A helical minibinder against a Cucurbita acetyltransferase

The starting design is a 90-residue minibinder that lays its first and third helices across several strands and the adjoining loops of its target, acetyltransferase At1g77540-like isoform X2 from Cucurbita. Every structure here is computed, and every verdict on binding is a prediction from a modelled interface rather than a measurement.

Target sequence: MATPNPIAGSGTNPPKIIWNDAQRRFETEDKKAYLQYVIKNQGKVIDMIHTFVPSSKRGLGLASHLCAAAFNHAAAHSLAVVPSCSYISDTFLPRNPTWNHLLYSEDKKSNL

Starting binder sequence: QSAKEKKREAEDREDKRIMLNFINNDIRHISQEAKKVKSKRIRRALLAKVKQMRAIRAEFKKAKPAGREALKRRMTKVMLAAMALLQEAQ

Predicted complex (target, then binder):
């Protein structure tokens, strides 16, 4: 049974990321790594403010998987993204530039 | 003290530092935005949330690692309530 699932490029099962909207997070099953967001502009903008991965879980690609889950969610729900978290703006987006089309723009709302 | 214990303590110290940096940034942001709100009622409510966030931060600084998860969830609830007030003020 195939589900729409994994982040491409892994030869093993990718980490399972859970959407916890009550806490405004995308998080691992144990809740120890997460991406924190807030919703702005009357529900139309997702501002991704913090990405936290405990030091003991470094080296597993968790930050990238959390960001991918958050961007997939934004695309599915027609949200414009503000990448306030520096990992997202400085590392994730440069490595995954196709997501730039979702970024919020004050000039045109949908343009760079 | 073993090498494993020293590594675990160093990781805890770094994780605490990172979380405090996030907390400090959130408090500063909400404090700055509260000063711009024209509604006296909403501004007072926002400043009360900032006071709550500062109190939780003080507890977080003193907490052992096991106690920090509950404090982080409490902080998130207060921060999200403050953001909802900021949206109401717009």
């Amino acid at each position: 049974m195939a589900t729409p699932n994994p982040i491409a490029g892994s030869g093993t099962n990718p980490p399972k990321i859970i959407w916890n909207d009550a806490q405004r997070r995308f998080e691992t099953e144990d809740k120890k790594a997460y991406l924190q967001y807030v919703i702005k502009n009357q529900g139309k903008v997702i501002d991704m403010i913090h990405t936290f991965v405990p030091s003991s879980k470094r080296g597993l690609g968790l930050a990238s998987h959390l960001c991918a889950a958050a961007f997939n969610h934004a695309a599915a729900h027609s949200l414009a993204v503000v990448p306030s978290c520096s990992y997202i703006s400085d590392t994730f987006l440069p490595r995954n530039p196709t997501w730039n089309h979702l970024l919020y723009s004050e000039d045109k709302k949908s343009n760079l | 003290q073993s090498a494993k214990e020293k590594k675990r303590e160093a990781e805890d110290r770094e994780d605490k530092r990172i979380m405090l940096n996030f907390i400090n940034n959130d408090i500063r942001h909400i404090s700055q935005e509260a000063k711009k709100v024209k509604s006296k009622r909403i501004r007072r409510a926002l400043l009360a949330k900032v006071k709550q966030m500062r109190a939780i931060r003080a507890e977080f600084k003193k907490a052992k690692p096991a106690g920090r998860e509950a404090l982080k969830r409490r902080m998130t609830k207060v921060m999200l309530a403050a953001m909802a007030l900021l949206q109401e003020a717009q």

On binder helix 1, Ile18, Met19 and Phe22 gather around target Phe52, with Phe22 also lying against His50 and Thr51. Acidic residues flank this hydrophobic cluster. Binder Asp26 hydrogen-bonds to target His50, binder Asp15 hydrogen-bonds to target Ser55, and binder Glu11 rests against the loop at Ser55 and Ser56.

On helix 3, Thr76 hydrogen-bonds to target Arg25, and Met79 lies across target Gln36, Val38 and Ile49. Binder Leu80 meets target Gln23 and Arg24, while binder Met83 and Gln87 reach target Val38 and Lys40, respectively. Each candidate is made from the running best, which is initially this design.

The first candidate changes Glu69 to His on helix 3 and comes out behind in the prediction. The glutamate has no steady partner, whereas the histidine leans on target Lys32, and binder Glu14 gains a salt bridge to target Arg58. However, binder Met79 loses target Gln36 and binder Gln87 loses target Lys40, which may outweigh the gains. The mutation is set aside.

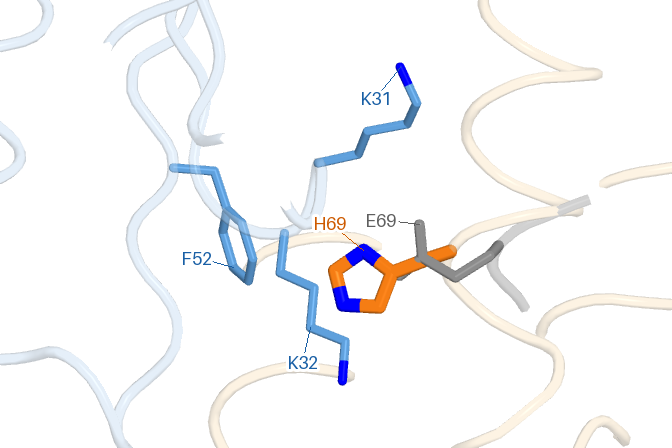
Binder Glu69 to His, with the old side chain in gray, the new one in orange, and target Lys31, Lys32 and Phe52 in blue. Only one of the repeated predictions is pictured each time, with dashes for its possible hydrogen bonds; the text counts only contacts that most of the models share.

Asp15 to Glu together with Arg73 to Lys is predicted to destabilize the complex greatly, and no reliable bound arrangement emerges. Asp15 hydrogen-bonds to both the backbone and the side chain of target Ser55, a geometry that an extra methylene could spoil. Arg73, on helix 3, only grazes target Gln23, but the two effects cannot be separated.

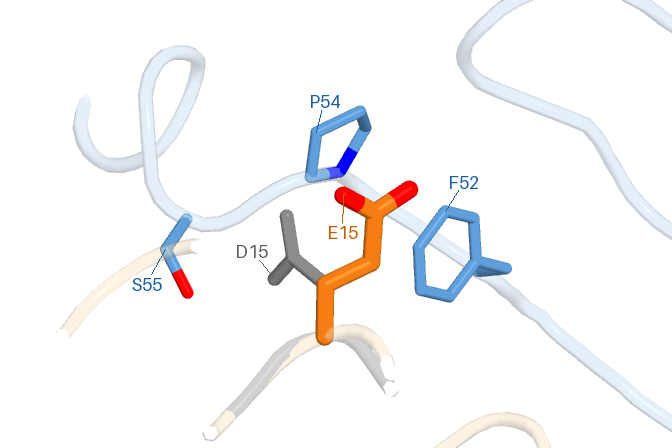
Binder Asp15 to Glu, overlaid on the earlier pose beside target Phe52, Pro54 and Ser55.

With Asn25 to Glu on helix 1, the modelled interface deteriorates sharply and the binder's placement becomes uncertain. The asparagine makes no lasting contact with the target, so the contacts do not explain why a negative charge is so costly here.

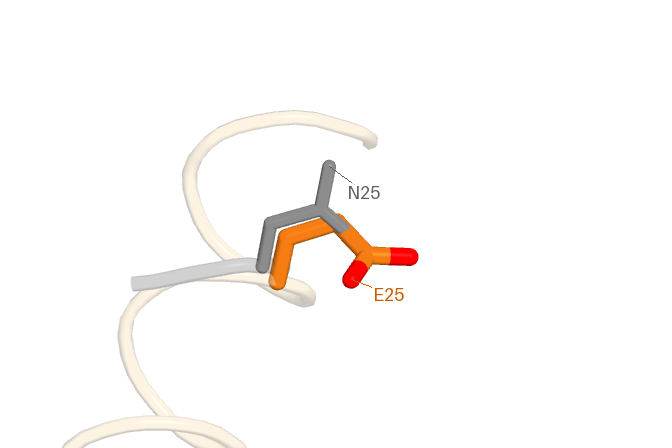
Binder Asn25 to Glu on the earlier pose, with no target residue near enough to draw.

Asp26 to Asn is strongly disfavored by the calculation, which no longer settles on a pose. The aspartate lies against target His50 and hydrogen-bonds to it. Asparagine has nearly the same shape without the charge, which suggests that the carboxylate itself matters, perhaps as the stronger acceptor for the histidine ring.

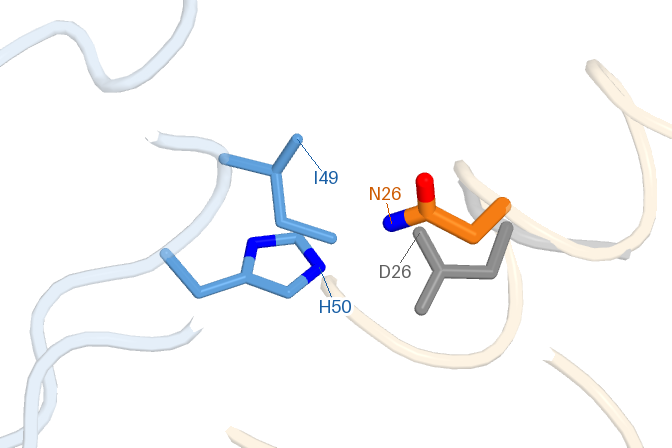
Binder Asp26 to Asn, superimposed on the earlier pose near target Ile49 and His50.

A candidate pairing Asp15 to Lys with Met83 to Tyr comes out far behind in the prediction and cannot be placed with confidence. Lysine cannot accept hydrogen bonds from target Ser55 as aspartate can, and tyrosine puts a rigid ring where flexible methionine meets target Val38. Either could be responsible.

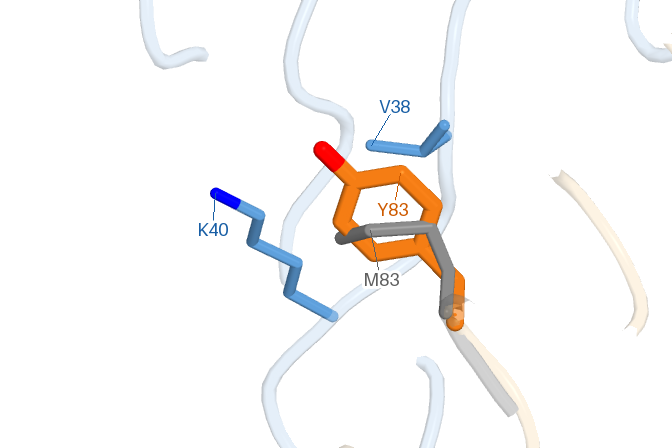
Binder Met83 to Tyr, laid onto the earlier pose by target Val38 and Lys40.

Ala48 to Ser, on helix 2, is predicted to destabilize the complex severely. Neither residue holds a contact with the target, and the only change elsewhere is added packing of binder Asp15 against target Ser55, so the contacts offer no explanation. Serine favors helices less than alanine does and might weaken the binder's own fold.

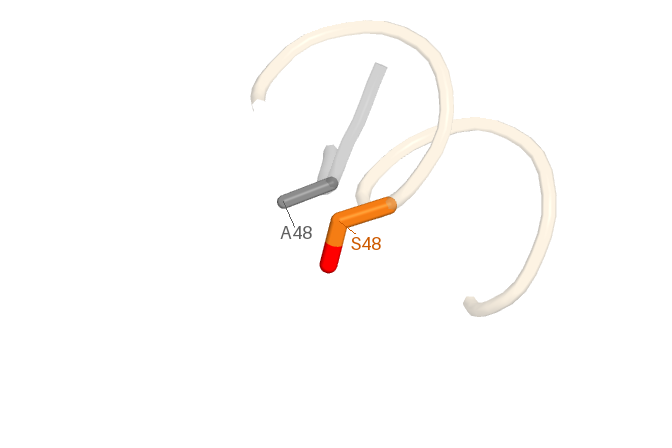
Binder Ala48 to Ser, with no target residue within drawing distance.

When Phe22 is mutated to Trp, the modelled interface deteriorates greatly. Phenylalanine fits against the target strand at His50, Thr51 and Phe52, while the tryptophan variant has no dependable pose. The larger indole is probably too bulky for this site, although it is still aromatic.

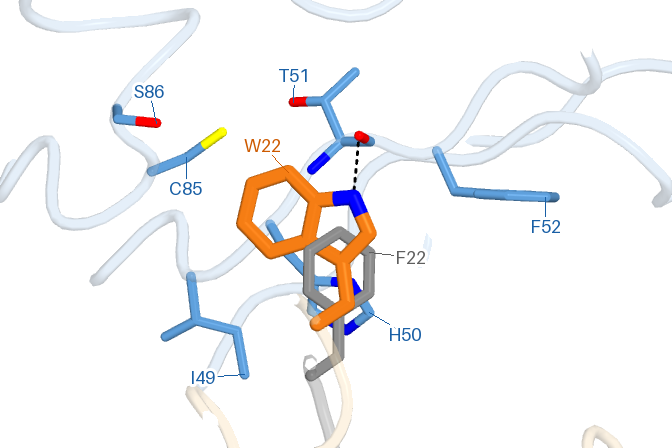
Binder Phe22 to Trp among target Ile49, His50, Thr51, Phe52, Cys85 and Ser86.

Met79 to Tyr is heavily disfavored by the calculation, leaving the binding mode unresolved. Methionine adapts to the largely nonpolar patch at target Val38 and Ile49, beside Gln36. Tyrosine may be hard to seat there in this design, or its hydroxyl may lack a partner.

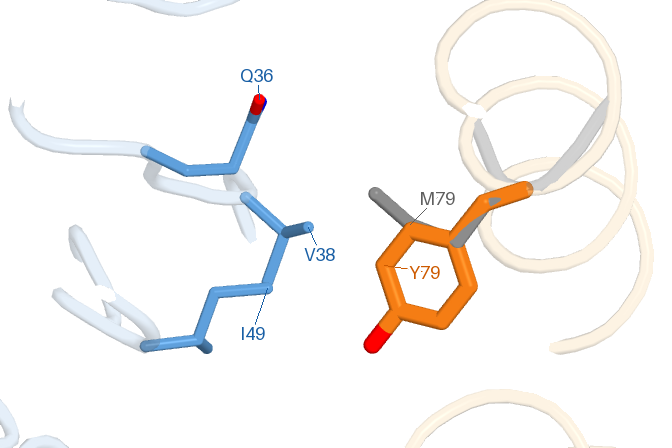
Binder Met79 to Tyr on the earlier pose, facing target Gln36, Val38 and Ile49.

Combining Glu11 to Lys with Met79 to Phe puts the candidate far behind in the prediction, with no trustworthy pose. One mutation reverses a charge beside target Ser55 and Ser56, and the other brings a ring to the patch at target Val38 and Ile49. The pair does not reveal how much each contributes.

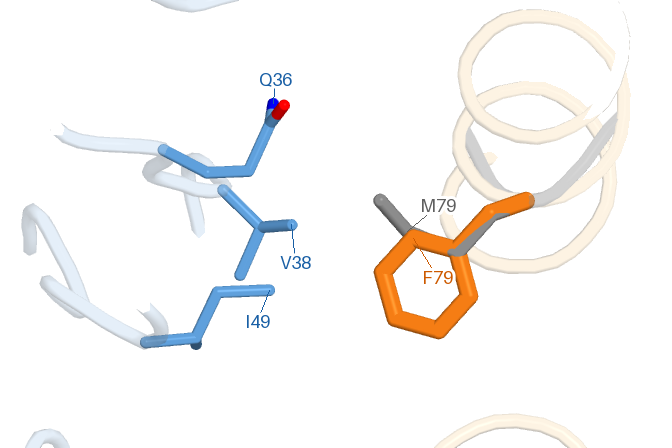
Binder Met79 to Phe, overlaid on the earlier pose with target Gln36, Val38 and Ile49.

Met79 to Ile with Leu80 to Tyr is predicted to be strongly destabilizing, and the binder's position is again in doubt. Isoleucine branches near the backbone and may not reach as far as methionine, while tyrosine adds bulk where leucine meets target Gln23 and Arg24. Either might keep helix 3 from seating.

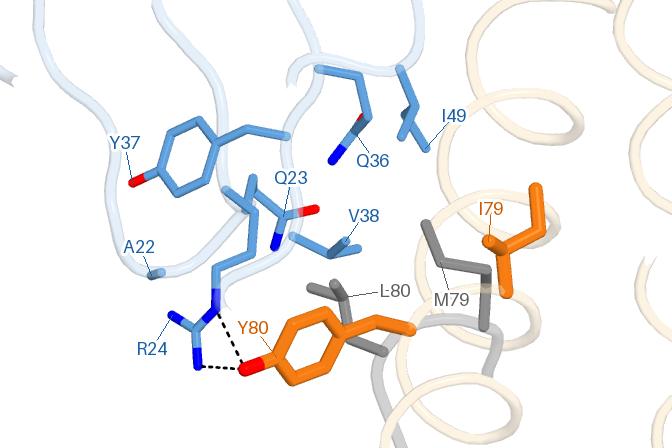
Binder Met79 to Ile and Leu80 to Tyr, with target residues including Gln23, Arg24, Gln36, Val38 and Ile49.

Phe22 to Asp makes the modelled interface deteriorate drastically, and no convincing complex forms. A short, charged side chain replaces the ring that covers target His50, Thr51 and Phe52. This probably both removes packing and places a carboxylate where it is poorly solvated.

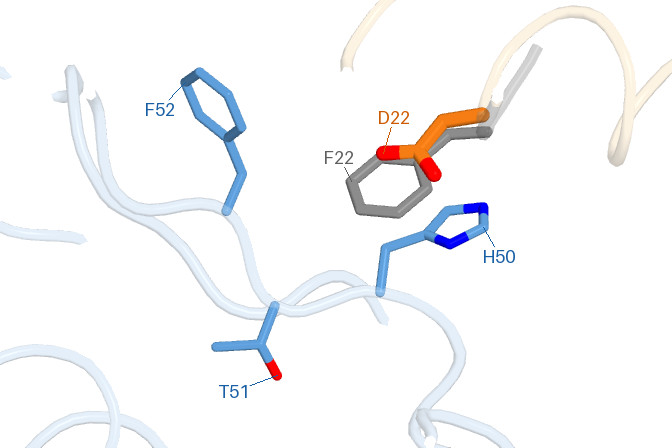
Binder Phe22 to Asp, set on the earlier pose against target His50, Thr51 and Phe52.

Glu14 to Lys, on helix 1, comes out far behind in the prediction and yields no firm pose. The glutamate only brushes target Ser55, too little to explain the loss. Target Arg58 is nearby, however, so the reversal may turn an attraction into a repulsion.

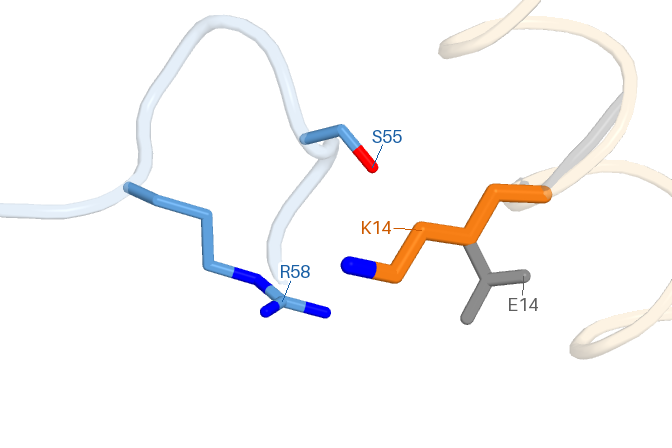
Binder Glu14 to Lys on the earlier pose, near target Ser55 and Arg58.

The candidate carrying Phe22 to Tyr and Met79 to Arg is strongly disfavored by the calculation, and its placement is unreliable. Both mutations make nonpolar contacts more polar, adding a hydroxyl to the ring by target His50 and a charge by target Val38 and Ile49. Neither can be blamed alone. The starting design is still the running best.

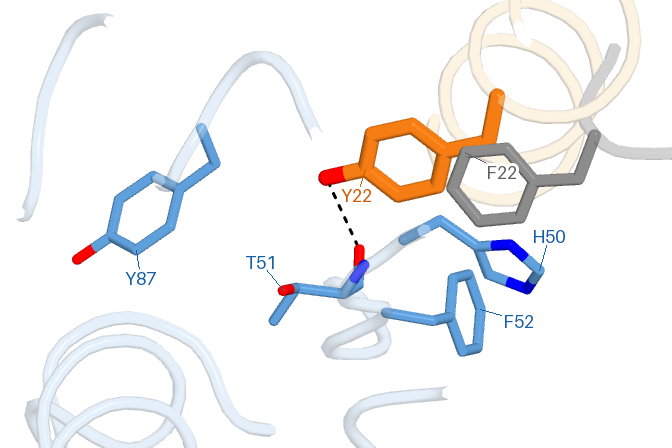
Binder Phe22 to Tyr with target His50, Thr51, Phe52 and Tyr87.

Lys72 to Val, on helix 3, is predicted to stabilize the complex. The lysine only skims target Tyr34 and Phe52, and the valine is just as loosely associated with target Arg25 and Tyr34. The larger changes lie elsewhere: binder Glu69 gains a salt bridge to target Lys32, and binder Arg73 comes close to the like charge of target Arg25. Meanwhile binder Thr76 loses its hydrogen bond to that arginine, and binder Met79 and Gln87 part from target Gln36 and Lys40.

These mixed changes do not clearly account for the gain. Removing a long, positive side chain near a basic part of the target may let the helix settle differently. Val72 is carried forward in the new running best.

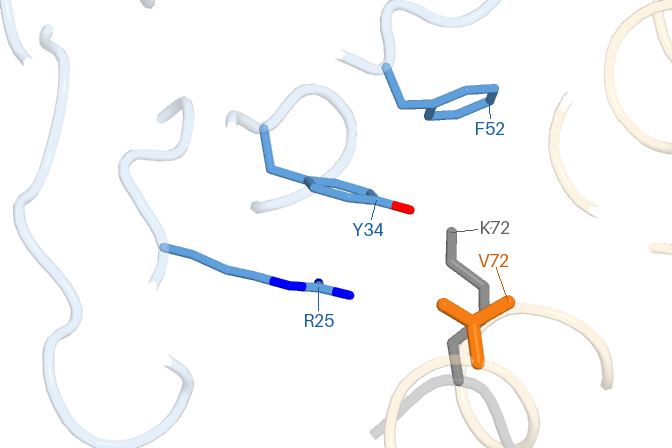
Binder Lys72 to Val beside target Arg25, Tyr34 and Phe52.

With Asn25 to Glu and Arg73 to Glu added together, the modelled interface deteriorates sharply and no clear pose remains. In the running best, Arg73 forms a salt bridge to target Glu27 that glutamate cannot keep. Since the mutation at binder position 25 is costly by itself in the starting design, both may contribute.

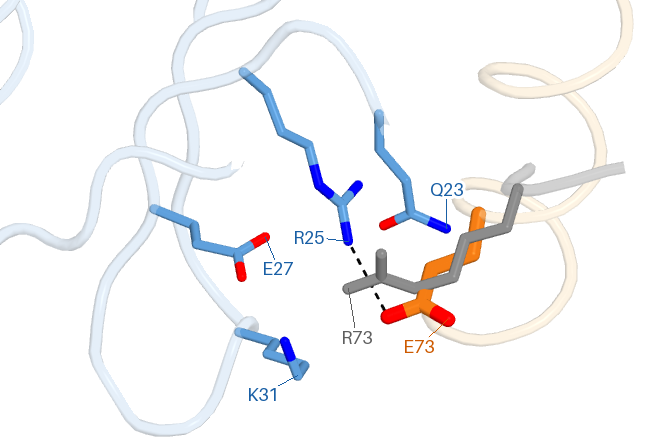
Binder Arg73 to Glu with target Gln23, Arg25, Glu27 and Lys31.

Arg73 to Glu on its own comes out far behind in the prediction, again without a reliable pose. A glutamate might seem a better neighbor for target Arg25, but it gives up the salt bridge to target Glu27 and faces that acid with a like charge. The pairing with Glu27 appears to matter more, and Arg73 stays.

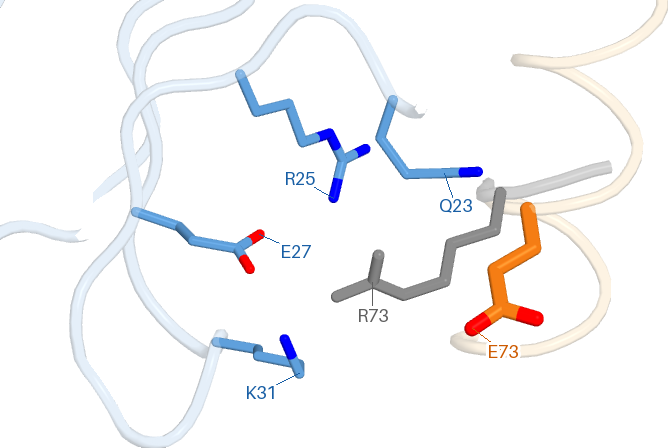
Binder Arg73 to Glu, laid onto the earlier pose among target Gln23, Arg25, Glu27 and Lys31.

Glu69 to His combined with Met79 to Phe is favored by the calculation, and both mutations enter the running best. Position 69 trades its salt bridge with target Lys32 for packing against Lys32 and Phe52, joining the helix 1 residues around that target ring. Position 79 shifts its contact from target Val38 to Ile49, a suitable nonpolar partner for phenylalanine.

Neither mutation can take sole credit. Both appear in disfavored candidates made from the starting design, His69 alone and Phe79 alongside Lys11, so their value may depend on each other or on Val72.

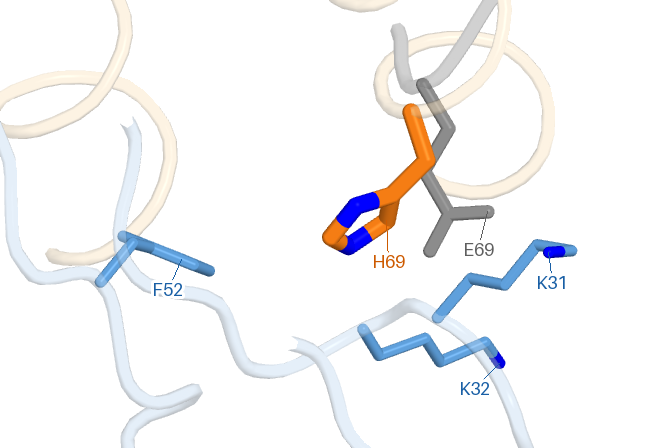
Binder Glu69 to His next to target Lys31, Lys32 and Phe52.

Phe22 to Leu is predicted to destabilize the complex and is not kept. Leucine still touches target His50 and Phe52 but no longer reaches Thr51, and binder His69 loses its contact with target Phe52. A smaller hydrophobic side chain seems able to preserve the pose while filling the site less well than the flat ring.

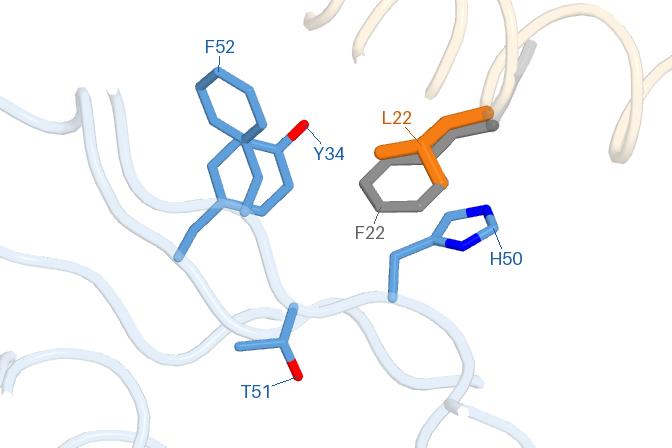
Binder Phe22 to Leu with target Tyr34, His50, Thr51 and Phe52.

Lys77 to Leu, on helix 3, leaves the modelled interface about level with the running best. Leucine rests against target Gln23, which lysine scarcely reaches, but a nonpolar contact with this polar residue apparently adds little. The lysine is retained.

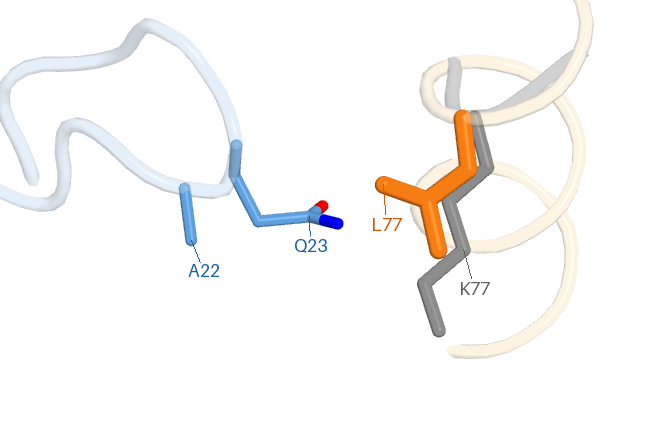
Binder Lys77 to Leu near target Ala22 and Gln23.

The best design overall carries Glu69 to His, Lys72 to Val and Met79 to Phe, all on helix 3. It comes out far ahead of the starting design in the prediction, with a confidently modelled interface.

Final binder sequence: QSAKEKKREAEDREDKRIMLNFINNDIRHISQEAKKVKSKRIRRALLAKVKQMRAIRAEFKKAKPAGRHALVRRMTKVFLAAMALLQEAQ

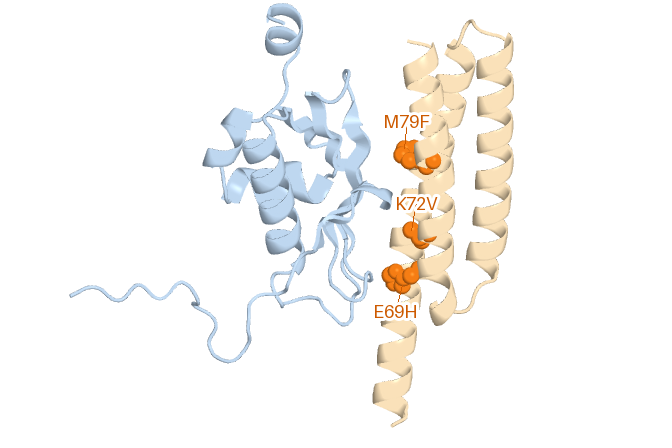
The whole final complex, with the target in pale blue, the binder in pale orange, and the mutated side chains His69, Val72 and Phe79 as orange spheres.

Against this target, the predictions favor a binder that surrounds target Phe52 with nonpolar side chains and holds polar anchors on either side. On helix 1, that means Ile18, Met19 and Phe22, the last preferred to larger, smaller or charged replacements. Asp15 supplies hydrogen bonds to target Ser55, and Asp26 offers target His50 a carboxylate that an amide does not replace.

On helix 3, the predictions favor a small, uncharged valine at 72, together with His69 against target Lys32 and Phe52 and Phe79 against target Ile49. Arginine at 73 is much preferred to glutamate despite the nearby target Arg25. Binder Leu80 and Met83 complete the packing at target Arg24 and Val38, and binder Gln87 hydrogen-bonds to the backbone of target Ile39. The calculations argue against lysine at binder position 14 and tyrosine at 79, and, less certainly, against lysine at 11 or 15 and arginine at 79, which appear only in paired mutations. They also favor keeping binder Asn25 and Ala48, where glutamate and serine, respectively, are predicted to be very costly even though neither position steadily touches the target.